# Reading a nanobody interface, mutation by mutation

Our target was a DUF5643 domain-containing protein from Clostridium: MLKIDTKEIKLNNSFTLENGEKIILEKYTSNALGQNIFCRVENYNKNESYDIALRGTDDLGNKVGFFMKRSSKDSMVLRYSNIDRNLDENAKELILTPYAVKFPEQGGKLSNDFEQVGEEFKISLE

Our starting binder was this nanobody, numbered sequentially along its chain: EVQLVESGGGLVQAGGSLGLSCSASGLTDFILLMGWYRQAPGKQREFVARIFFNGGINYADTVKGRFTISRDNAKNTVYLQMNSLKPEDTAVYYCSSYVSAGTEYWGQGTLVTVSS

Predicted starting complex, target first:
């Protein structure tokens, strides 16, 4: 098995969705395969689902975003994605704000009206 | 960059059963849910069922108890088992996926006809 060098940074940020689910950011990882933020979920509610994004900038002014990957009941992974570019290797800080949108309970189209669900926070990459 | 392919449609008599499947390919890591919608002639497309990767399942009221959605995580495939079919279930059934940050992908549709 090929071993890949992974940078890990412990996180201690959280935010709470309107339905009471708490998203606790536990660590940031970076390696040749990309960047992820690993989260624990408390108070999971199987009847109400959200799409969640962390959006903001790095310290160089570039746009950054972390978006939900497939996840389980008590955990989720938010993965760096930017259509235009990879995360700048010289970035030393991420400035992020959590946003969410609730899926309609009876189905139908998601409005894409993401709302801020937590305060801005910073992740030091050094 | 997600592609969806449905299969399983056809003609069935009222009271019968039919199973649909939908396979996703491409950049599937960001798919948060997959589901089924249907559109009958002259009507708006309506929600039928969906399944979230974190375990949630929703059904439209008109199909609860008769339809079952399931998935095979290893194959990126969802299934819709339709039992106790009624003529009102006649429609083109579309598979959909929601990719995080608001992108929806759709299959081409498969026709289900329920004769009385």
């Amino acid at each position: 098995m090929l071993k890949i060098d992974t940078k890990e940074i412990k996180l201690n940020n959280s935010f709470t969705l309107e339905n009471g689910e708490k998203i606790i950011l536990e660590k940031y990882t970076s390696n040749a395969l990309g960047q992820n933020i690993f989260c624990r979920v408390e108070n999971y509610n199987k009847n109400e689902s959200y799409d969640i994004a962390l959006r903001g900038t790095d310290d160089l002014g570039n746009k950054v975003g972390f978006f939900m990957k497939r996840s389980s009941k008590d955990s989720m992974v938010l993965r760096y994605s930017n259509i235009d570019r990879n995360l700048d290797e010289n970035a030393k800080e991420l400035i992020l704000t959590p946003y969410a949108v609730k899926f309609p309970e009876q189905g139908g189209k998601l409005s894409n009206d993401f709302e801020q669900v937590g305060e801005e926070f910073k992740i030091s990459l050094e | 960059e997600v592609q969806l392919v449905e299969s399983g449609g056809g003609l069935v008599q009222a009271g019968g059963s039919l199973g649909l499947s939908c396979s996703a390919s491409g950049l599937t890591d960001f798919i948060l849910l997959m589901g089924w919608y249907r559109q009958a002639p002259g009507k708006q497309r309506e929600f039928v069922a969906r399944i979230f990767f974190n375990g949630g399942i929703n059904y439209a009221d008109t199909v609860k108890g008769r339809f079952t959605i399931s998935r095979d995580n290893a194959k990126n495939t969802v299934y819709l088992q339709m039992n106790s079919l009624k003529p009102e279930d006649t429609a083109v059934y579309y598979c959909s996926s929601y990719v995080s940050a608001g992108t929806e992908y759709w299959g081409q549709g498969t026709l289900v006809t329920v004769s009385s």

Every structure and outcome here was predicted by a model, and none was measured in an experiment.

## Trial 1: D29E/F52M/Y98R

We began with a mutation in each of the binder's loops. Asp29 in CDR1 grazed the target's Lys69, and Phe52 in CDR2 rested against target Ser49 and Phe103. Tyr98 in CDR3 hydrogen-bonded to target Asp51 and lay against that residue, Phe103 and Leu110.

Predicted affinity was lower, so the starting design remained our baseline, the best design so far. The variant could not be placed reliably on the target. Losing tyrosine's ring and hydroxyl may have hurt, but any of the mutations could have been responsible.

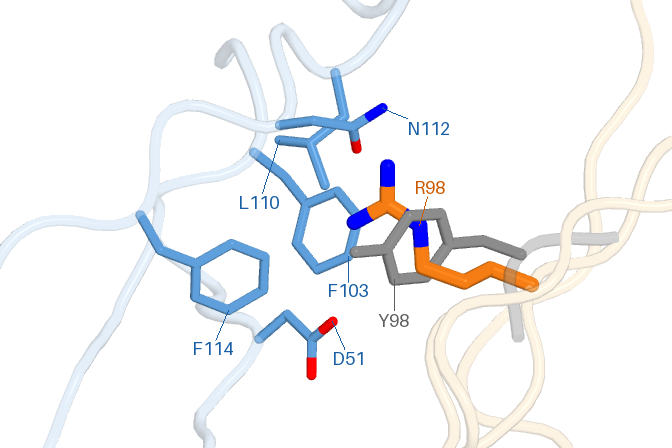
Y98R is laid onto the earlier pose near target Asp51, Phe103 and Leu110, with the old side chain gray, the new one orange and target residues blue. Dashes in these pictures mark polar contacts in a single prediction; a bond that most other predictions lack is treated as absent in the text.

## Trial 2: F52W

Next, binder Phe52 alone was changed, putting tryptophan where a smaller ring had met target Ser49 and Phe103.

This gave lower predicted affinity, and the baseline stood. No dependable binding geometry emerged, so we could only infer that the larger indole was hard to fit here.

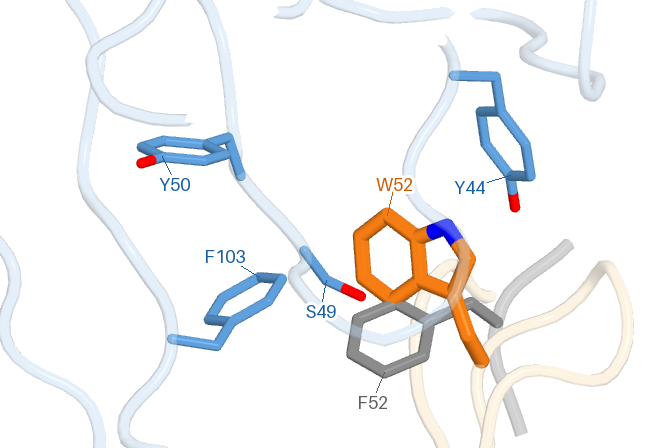
F52W is shown with target Tyr44, Ser49, Tyr50 and Phe103.

## Trial 3: T28V/F52L/A101G

Here all three loops changed again. Binder Thr28 had no steady partner, Phe52 leaned on target Ser49 and Phe103, and Ala101 touched target Phe67 while its backbone hydrogen-bonded to Asp51.

Predicted affinity was much higher, and all three mutations entered the baseline. Val28 brushed target Arg70, Leu52 kept the Phe103 contact, and the Gly101 backbone bonded to target Arg55 as well as Asp51. Among other shifts, binder Asn54 gained a hydrogen bond to target Ser49. Glycine's flexibility may have helped CDR3 settle against the target's strands, though no mutation could be credited individually.

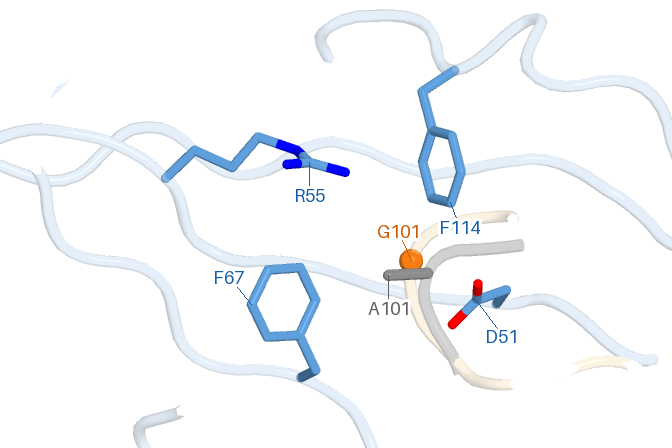
A101G appears with target Asp51, Arg55, Phe67 and Phe114.

## Trial 4: S100N

Next door in CDR3, Ser100 became asparagine. The serine had sat against target Phe67 and Met68, hydrogen-bonding to Asp51 and the Met68 backbone.

The variant came out far lower in predicted affinity, and serine stayed. There was no trustworthy complex to inspect. Asparagine is also polar, but its longer amide probably could not reproduce the geometry of serine's hydroxyl.

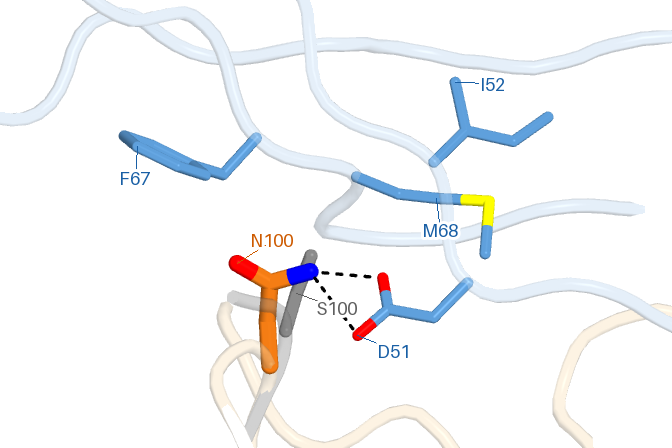
S100N is drawn among target Asp51, Ile52, Phe67 and Met68.

## Trial 5: F53N

Over in CDR2, asparagine replaced Phe53, whose ring had only skimmed target Ser71.

Predicted affinity hardly moved, and the baseline kept phenylalanine. Asn53 met target Arg70 and hydrogen-bonded to the Ser71 backbone. Meanwhile, binder Ser100 lost touch with target Phe67, and Gly101 lost its bond to target Arg55. Gains in one loop may have offset losses in another.

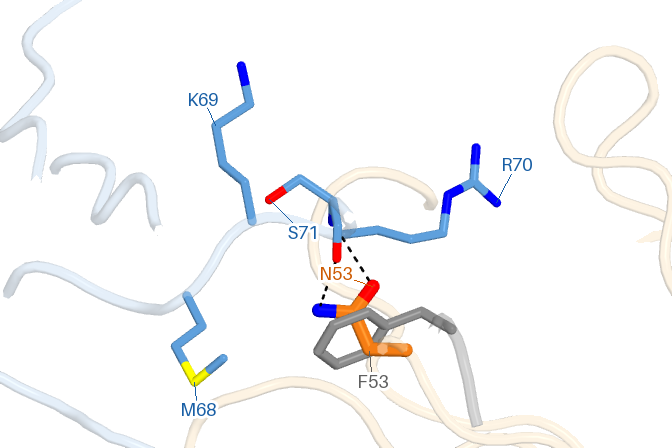
F53N is seen beside target Met68, Lys69, Arg70 and Ser71.

## Trial 6: V28W

Binder Val28, in glancing contact with target Arg70, was exchanged for tryptophan.

We saw about the same predicted affinity, so valine remained. The indole lay more fully against Arg70, while binder Phe30 lost contact with target Ser81. That such a large change mattered so little suggested a roomy spot at the rim of the interface.

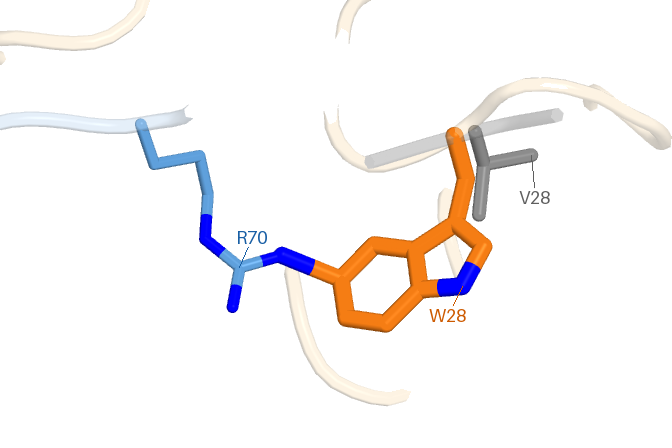
V28W is pictured with target Arg70.

## Trial 7: D29E/N54F/Y98V

This trial altered binder Asp29, which lightly touched target Lys69 and Arg70, and binder Asn54, which hydrogen-bonded to target Ser49. It also replaced Tyr98, the partner of target Asp51, Phe103 and Leu110.

Much lower predicted affinity followed, and none of the mutations was kept. The model found no convincing placement. Valine has neither tyrosine's reach nor its hydroxyl, which made position 98 a natural suspect. Notice, though, that both trials that removed Tyr98 also carried D29E, so their effects were never separated.

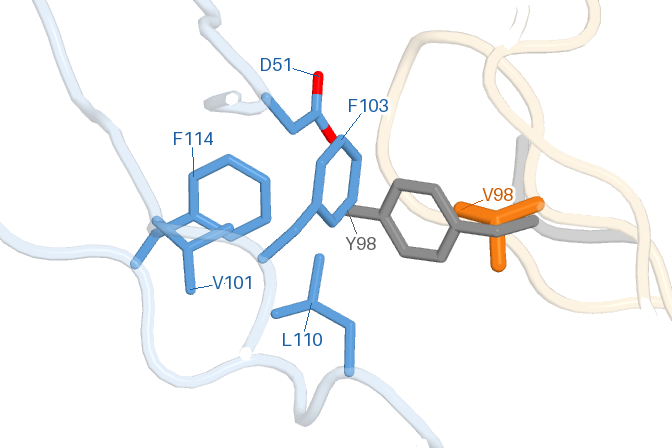
Y98V is overlaid on the earlier pose, among target Asp51, Val101, Phe103 and Leu110.

## Trial 8: L52V

Back in CDR2, Leu52, which rested on target Phe103, was shortened to valine.

Predicted affinity was essentially unchanged, and leucine stayed. Val52 reached both Phe103 and Ser49 of the target, while binder Asn54 traded its Ser49 hydrogen bond for bonds to target Tyr44 and Ser71. Either modest aliphatic side chain seemed sufficient beside the target's aromatic ring.

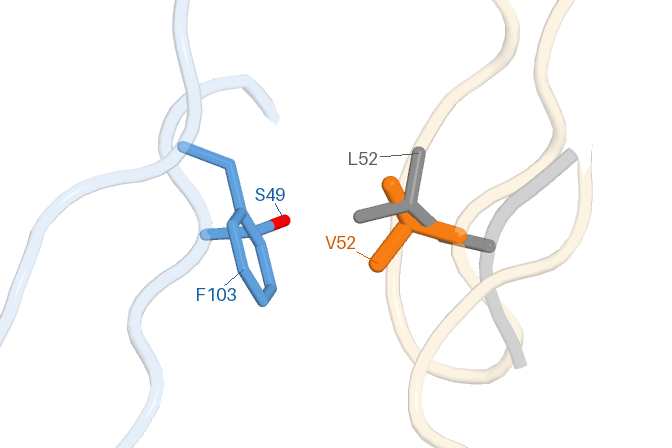
L52V is shown next to target Ser49 and Phe103.

## Trial 9: S100H

Histidine now took the place of binder Ser100, which had contacted target Phe67 and hydrogen-bonded to Asp51 and the Met68 backbone.

The result was lower predicted affinity, leaving the baseline as it was. His100 kept a bond to Asp51, stayed against Phe67 and reached target Phe114, but it lost Met68. Binder Gly101 also let go of target Arg55. Histidine cost less than the smaller asparagine had, so bulk alone was no explanation; serine's particular hydrogen-bonding geometry probably mattered.

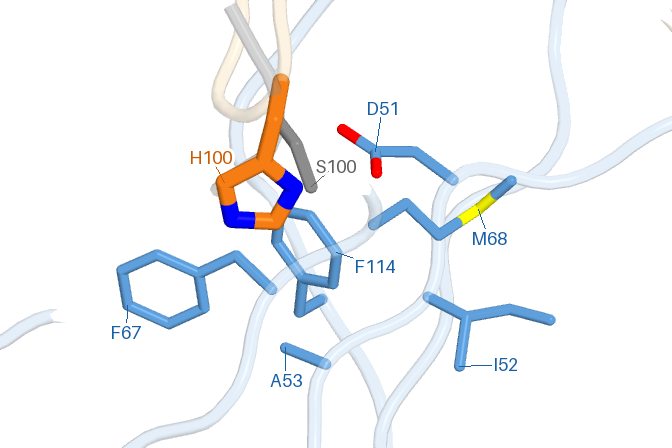
S100H appears among target Asp51, Phe67, Met68 and Phe114.

## Trial 10: D29S/G101L/G102K

Binder Asp29 had only faint contact with target Lys69 and Arg70. In CDR3, the Gly101 backbone bonded to target Asp51 and Arg55, and Gly102 just reached target Asp51, Asn112 and Phe114.

With all three replaced, predicted affinity was far lower, and the set was dropped. The binding arrangement was too uncertain to read. Long side chains on consecutive glycine positions might have crowded the target or restricted the loop's shape, although D29S could also have contributed.

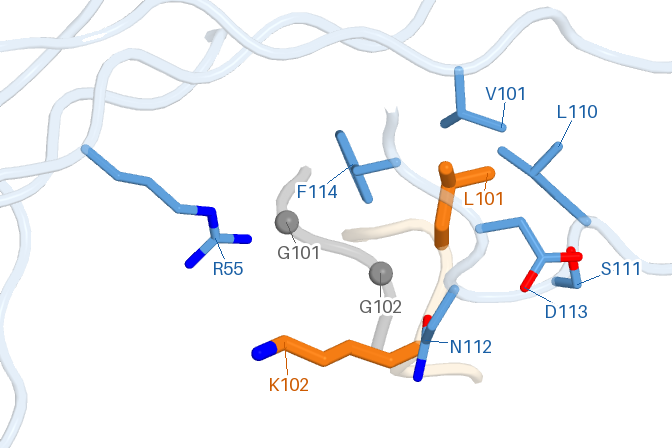
G101L/G102K is laid onto the earlier pose near target Arg55, Leu110, Asn112 and Phe114.

## Trial 11: R50I/V99N/S100L

Arg50 in CDR2 hydrogen-bonded to the backbone of target Pro104 and lay against Gly107 in the same target loop. Binder Val99 grazed target Asp51, and Ser100 held its bonds to Asp51 and Met68.

Changing them together left predicted affinity much lower, and the baseline carried on. No reliable complex was obtained. Isoleucine and leucine cannot make side-chain hydrogen bonds, which offered a plausible explanation without telling us which mutation mattered most.

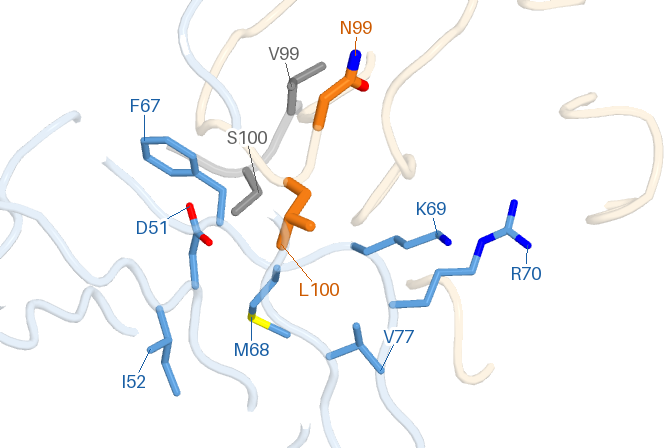
V99N/S100L is superimposed on the earlier pose beside target Asp51, Ile52, Phe67 and Met68.

## Trial 12: F30L

In CDR1, leucine replaced Phe30, which in the baseline lay against target Phe67, Arg79 and Ser81.

Predicted affinity was higher, and Leu30 joined the baseline. It retained Phe67 and Arg79 and exchanged Ser81 for target Lys69. Lysine and arginine have hydrocarbon stems beneath their charged tips, and a branched leucine may have fitted between those stems and Phe67 more comfortably than a flat ring.

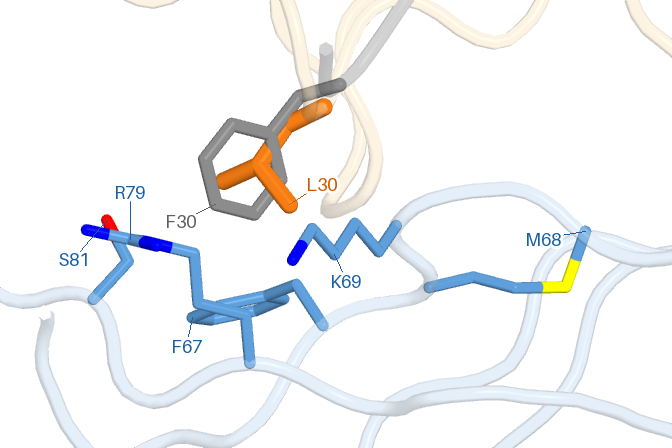
F30L is drawn with target Phe67, Lys69, Arg79 and Ser81.

## Trial 13: N54L

Binder Asn54, which in this baseline merely brushed target Tyr44, became leucine.

There was no appreciable change in predicted affinity, and asparagine was retained. Leu54 settled along target Arg70, Ser71 and Ser72. That polar loop perhaps offered little reward for a hydrophobic side chain, despite the added contact.

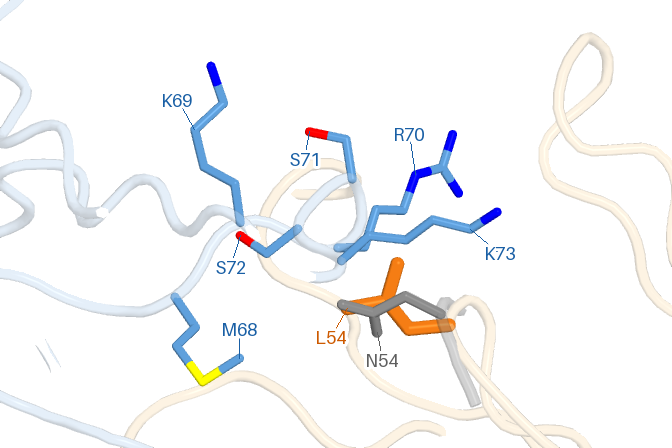
N54L is pictured along the target stretch from Met68 to Lys73.

## Trial 14: F53W

Its neighbor in the binder, Phe53, by now rested against target Arg70. Here it became tryptophan.

The variant had higher predicted affinity and became the baseline. Trp53 spanned target Ser49, Met68, Arg70 and Phe103 and hydrogen-bonded to the Ser72 backbone. Binder Asp29 also gained contact with target Arg79, as did binder Leu32 with Arg70. Phenylalanine had offered a ring and asparagine a hydrogen bond; the indole probably helped by combining a broader surface with a hydrogen-bond donor.

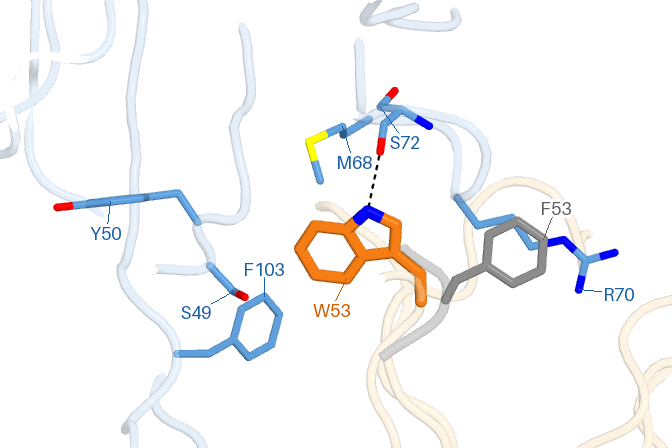
F53W is seen among target Ser49, Met68, Arg70, Ser72 and Phe103.

## Trial 15: L30E

Glutamate was then substituted for binder Leu30, which sat among target Phe67, Lys69 and Arg79.

Predicted affinity ended up far lower, so leucine stayed. Glu30 did form a salt bridge with Arg79, but it gave up Phe67 and Lys69. Other contacts went too, including the bond from binder Trp53 to target Ser72. The charge pair apparently could not repay the lost hydrophobic packing.

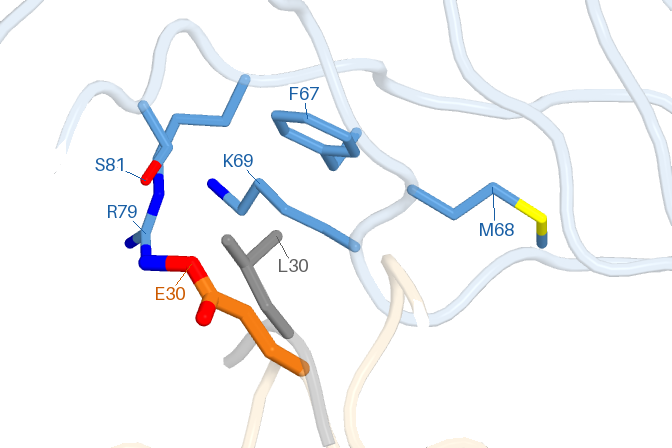
L30E is shown with target Phe67, Lys69 and Arg79.

## Trial 16: L32E

The same exchange was made at Leu32 in CDR1, which contacted target Asp51, Met68, Arg70 and Phe103.

This too gave much lower predicted affinity and was discarded. Glu32 hydrogen-bonded to target Ser71 and the Arg70 backbone but no longer touched Asp51 or Phe103. Binder Asp29 switched its salt bridge from target Arg79 to Arg70 and lost its backbone bond to the latter. A carboxylate was probably ill suited to a partly hydrophobic site beside the negatively charged Asp51.

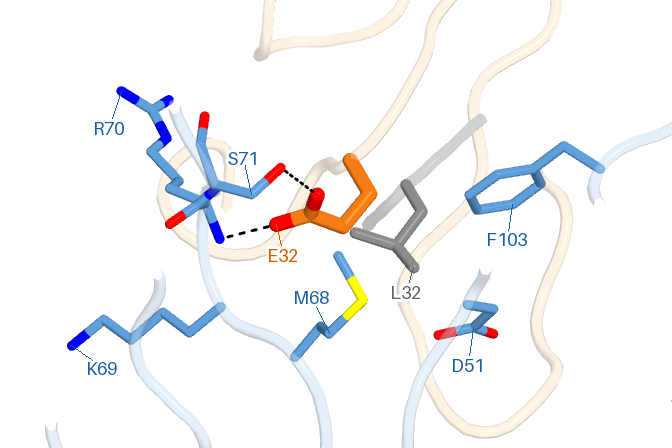
L32E appears with target Asp51, Met68, Arg70, Ser71 and Phe103.

## Trial 17: L27I

Binder Leu27, only lightly in touch with target Arg79 and Ser81, was swapped for its isomer, isoleucine.

Predicted affinity held about level, and the baseline kept leucine. Ile27 made the same faint contacts, so moving the branch point presumably changed little that the target could feel.

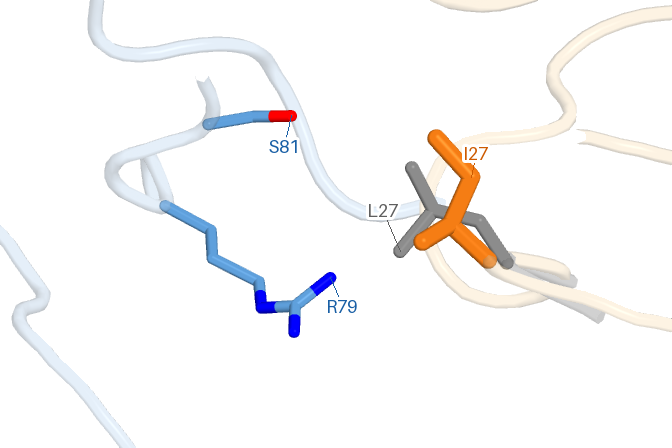
L27I is drawn beside target Arg79 and Ser81.

## Trial 18: L30M

Methionine replaced binder Leu30 at its site against target Phe67, Lys69 and Arg79.

Predicted affinity was lower, and the mutation was not kept. Met30 preserved those partners and added target Met68. However, binder Asp29 and Leu32 lost their packing against target Arg79 and Arg70, respectively, and Trp53 lost its bond to target Ser72. The longer, more flexible chain may have nudged the surrounding loops out of position.

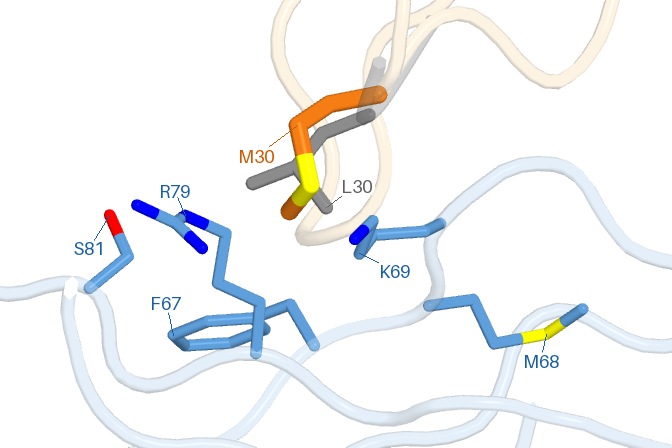
L30M is pictured among target Phe67, Met68, Lys69 and Arg79.

## The final design

The best design overall came from trial 14. It carried T28V/F30L/F52L/F53W/A101G, had a confidently modelled interface, and stood far higher in predicted affinity than the starting nanobody.

Its sequence was: EVQLVESGGGLVQAGGSLGLSCSASGLVDLILLMGWYRQAPGKQREFVARILWNGGINYADTVKGRFTISRDNAKNTVYLQMNSLKPEDTAVYYCSSYVSGGTEYWGQGTLVTVSS

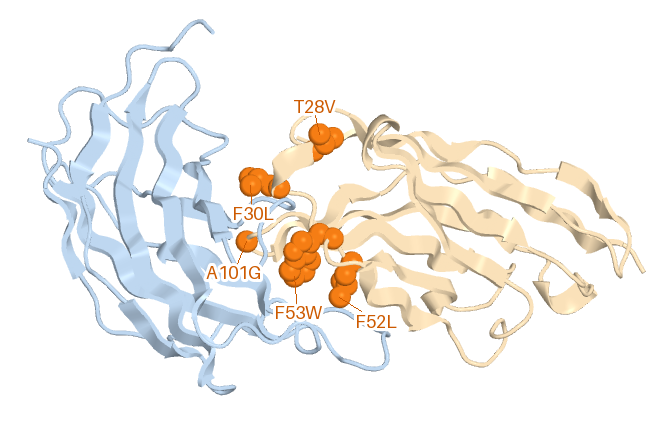
The whole final complex shows the target in pale blue and the binder in pale orange, with side chains that differ from the start as orange spheres.

## What this target wanted from a binder

So what can we take away? In CDR3, the predictions favored precise hydrogen bonding around target Asp51, supplied by binder Tyr98, Ser100 and the backbone of Gly101. The case for a small hydroxyl side chain at 100 was direct, whereas the tyrosine and glycine were only ever changed alongside other residues.

Around that polar center, they favored well-fitted hydrophobic side chains on the binder: leucine at 30 against target Phe67, leucine at 32 against Met68 and Phe103, leucine or valine at 52 beside Phe103, and tryptophan at 53 reaching from Phe103 to the Ser72 backbone. In the final model, binder Asp29 added a salt bridge to target Arg79, while binder Phe47, Arg50 and Asn58 held the target loop from Pro104 to Gly108. Binder positions 27, 28 and 54 tolerated the single mutations tried there.

The predictions argued against tryptophan at 52, methionine at 30, and asparagine or histidine at 100, and less directly against bulk at 101 and 102. They also strongly disfavored glutamate at 30 or 32. Even with positively charged target residues close by, a snug leucine gave much higher predicted affinity than a new salt bridge or hydrogen bond did.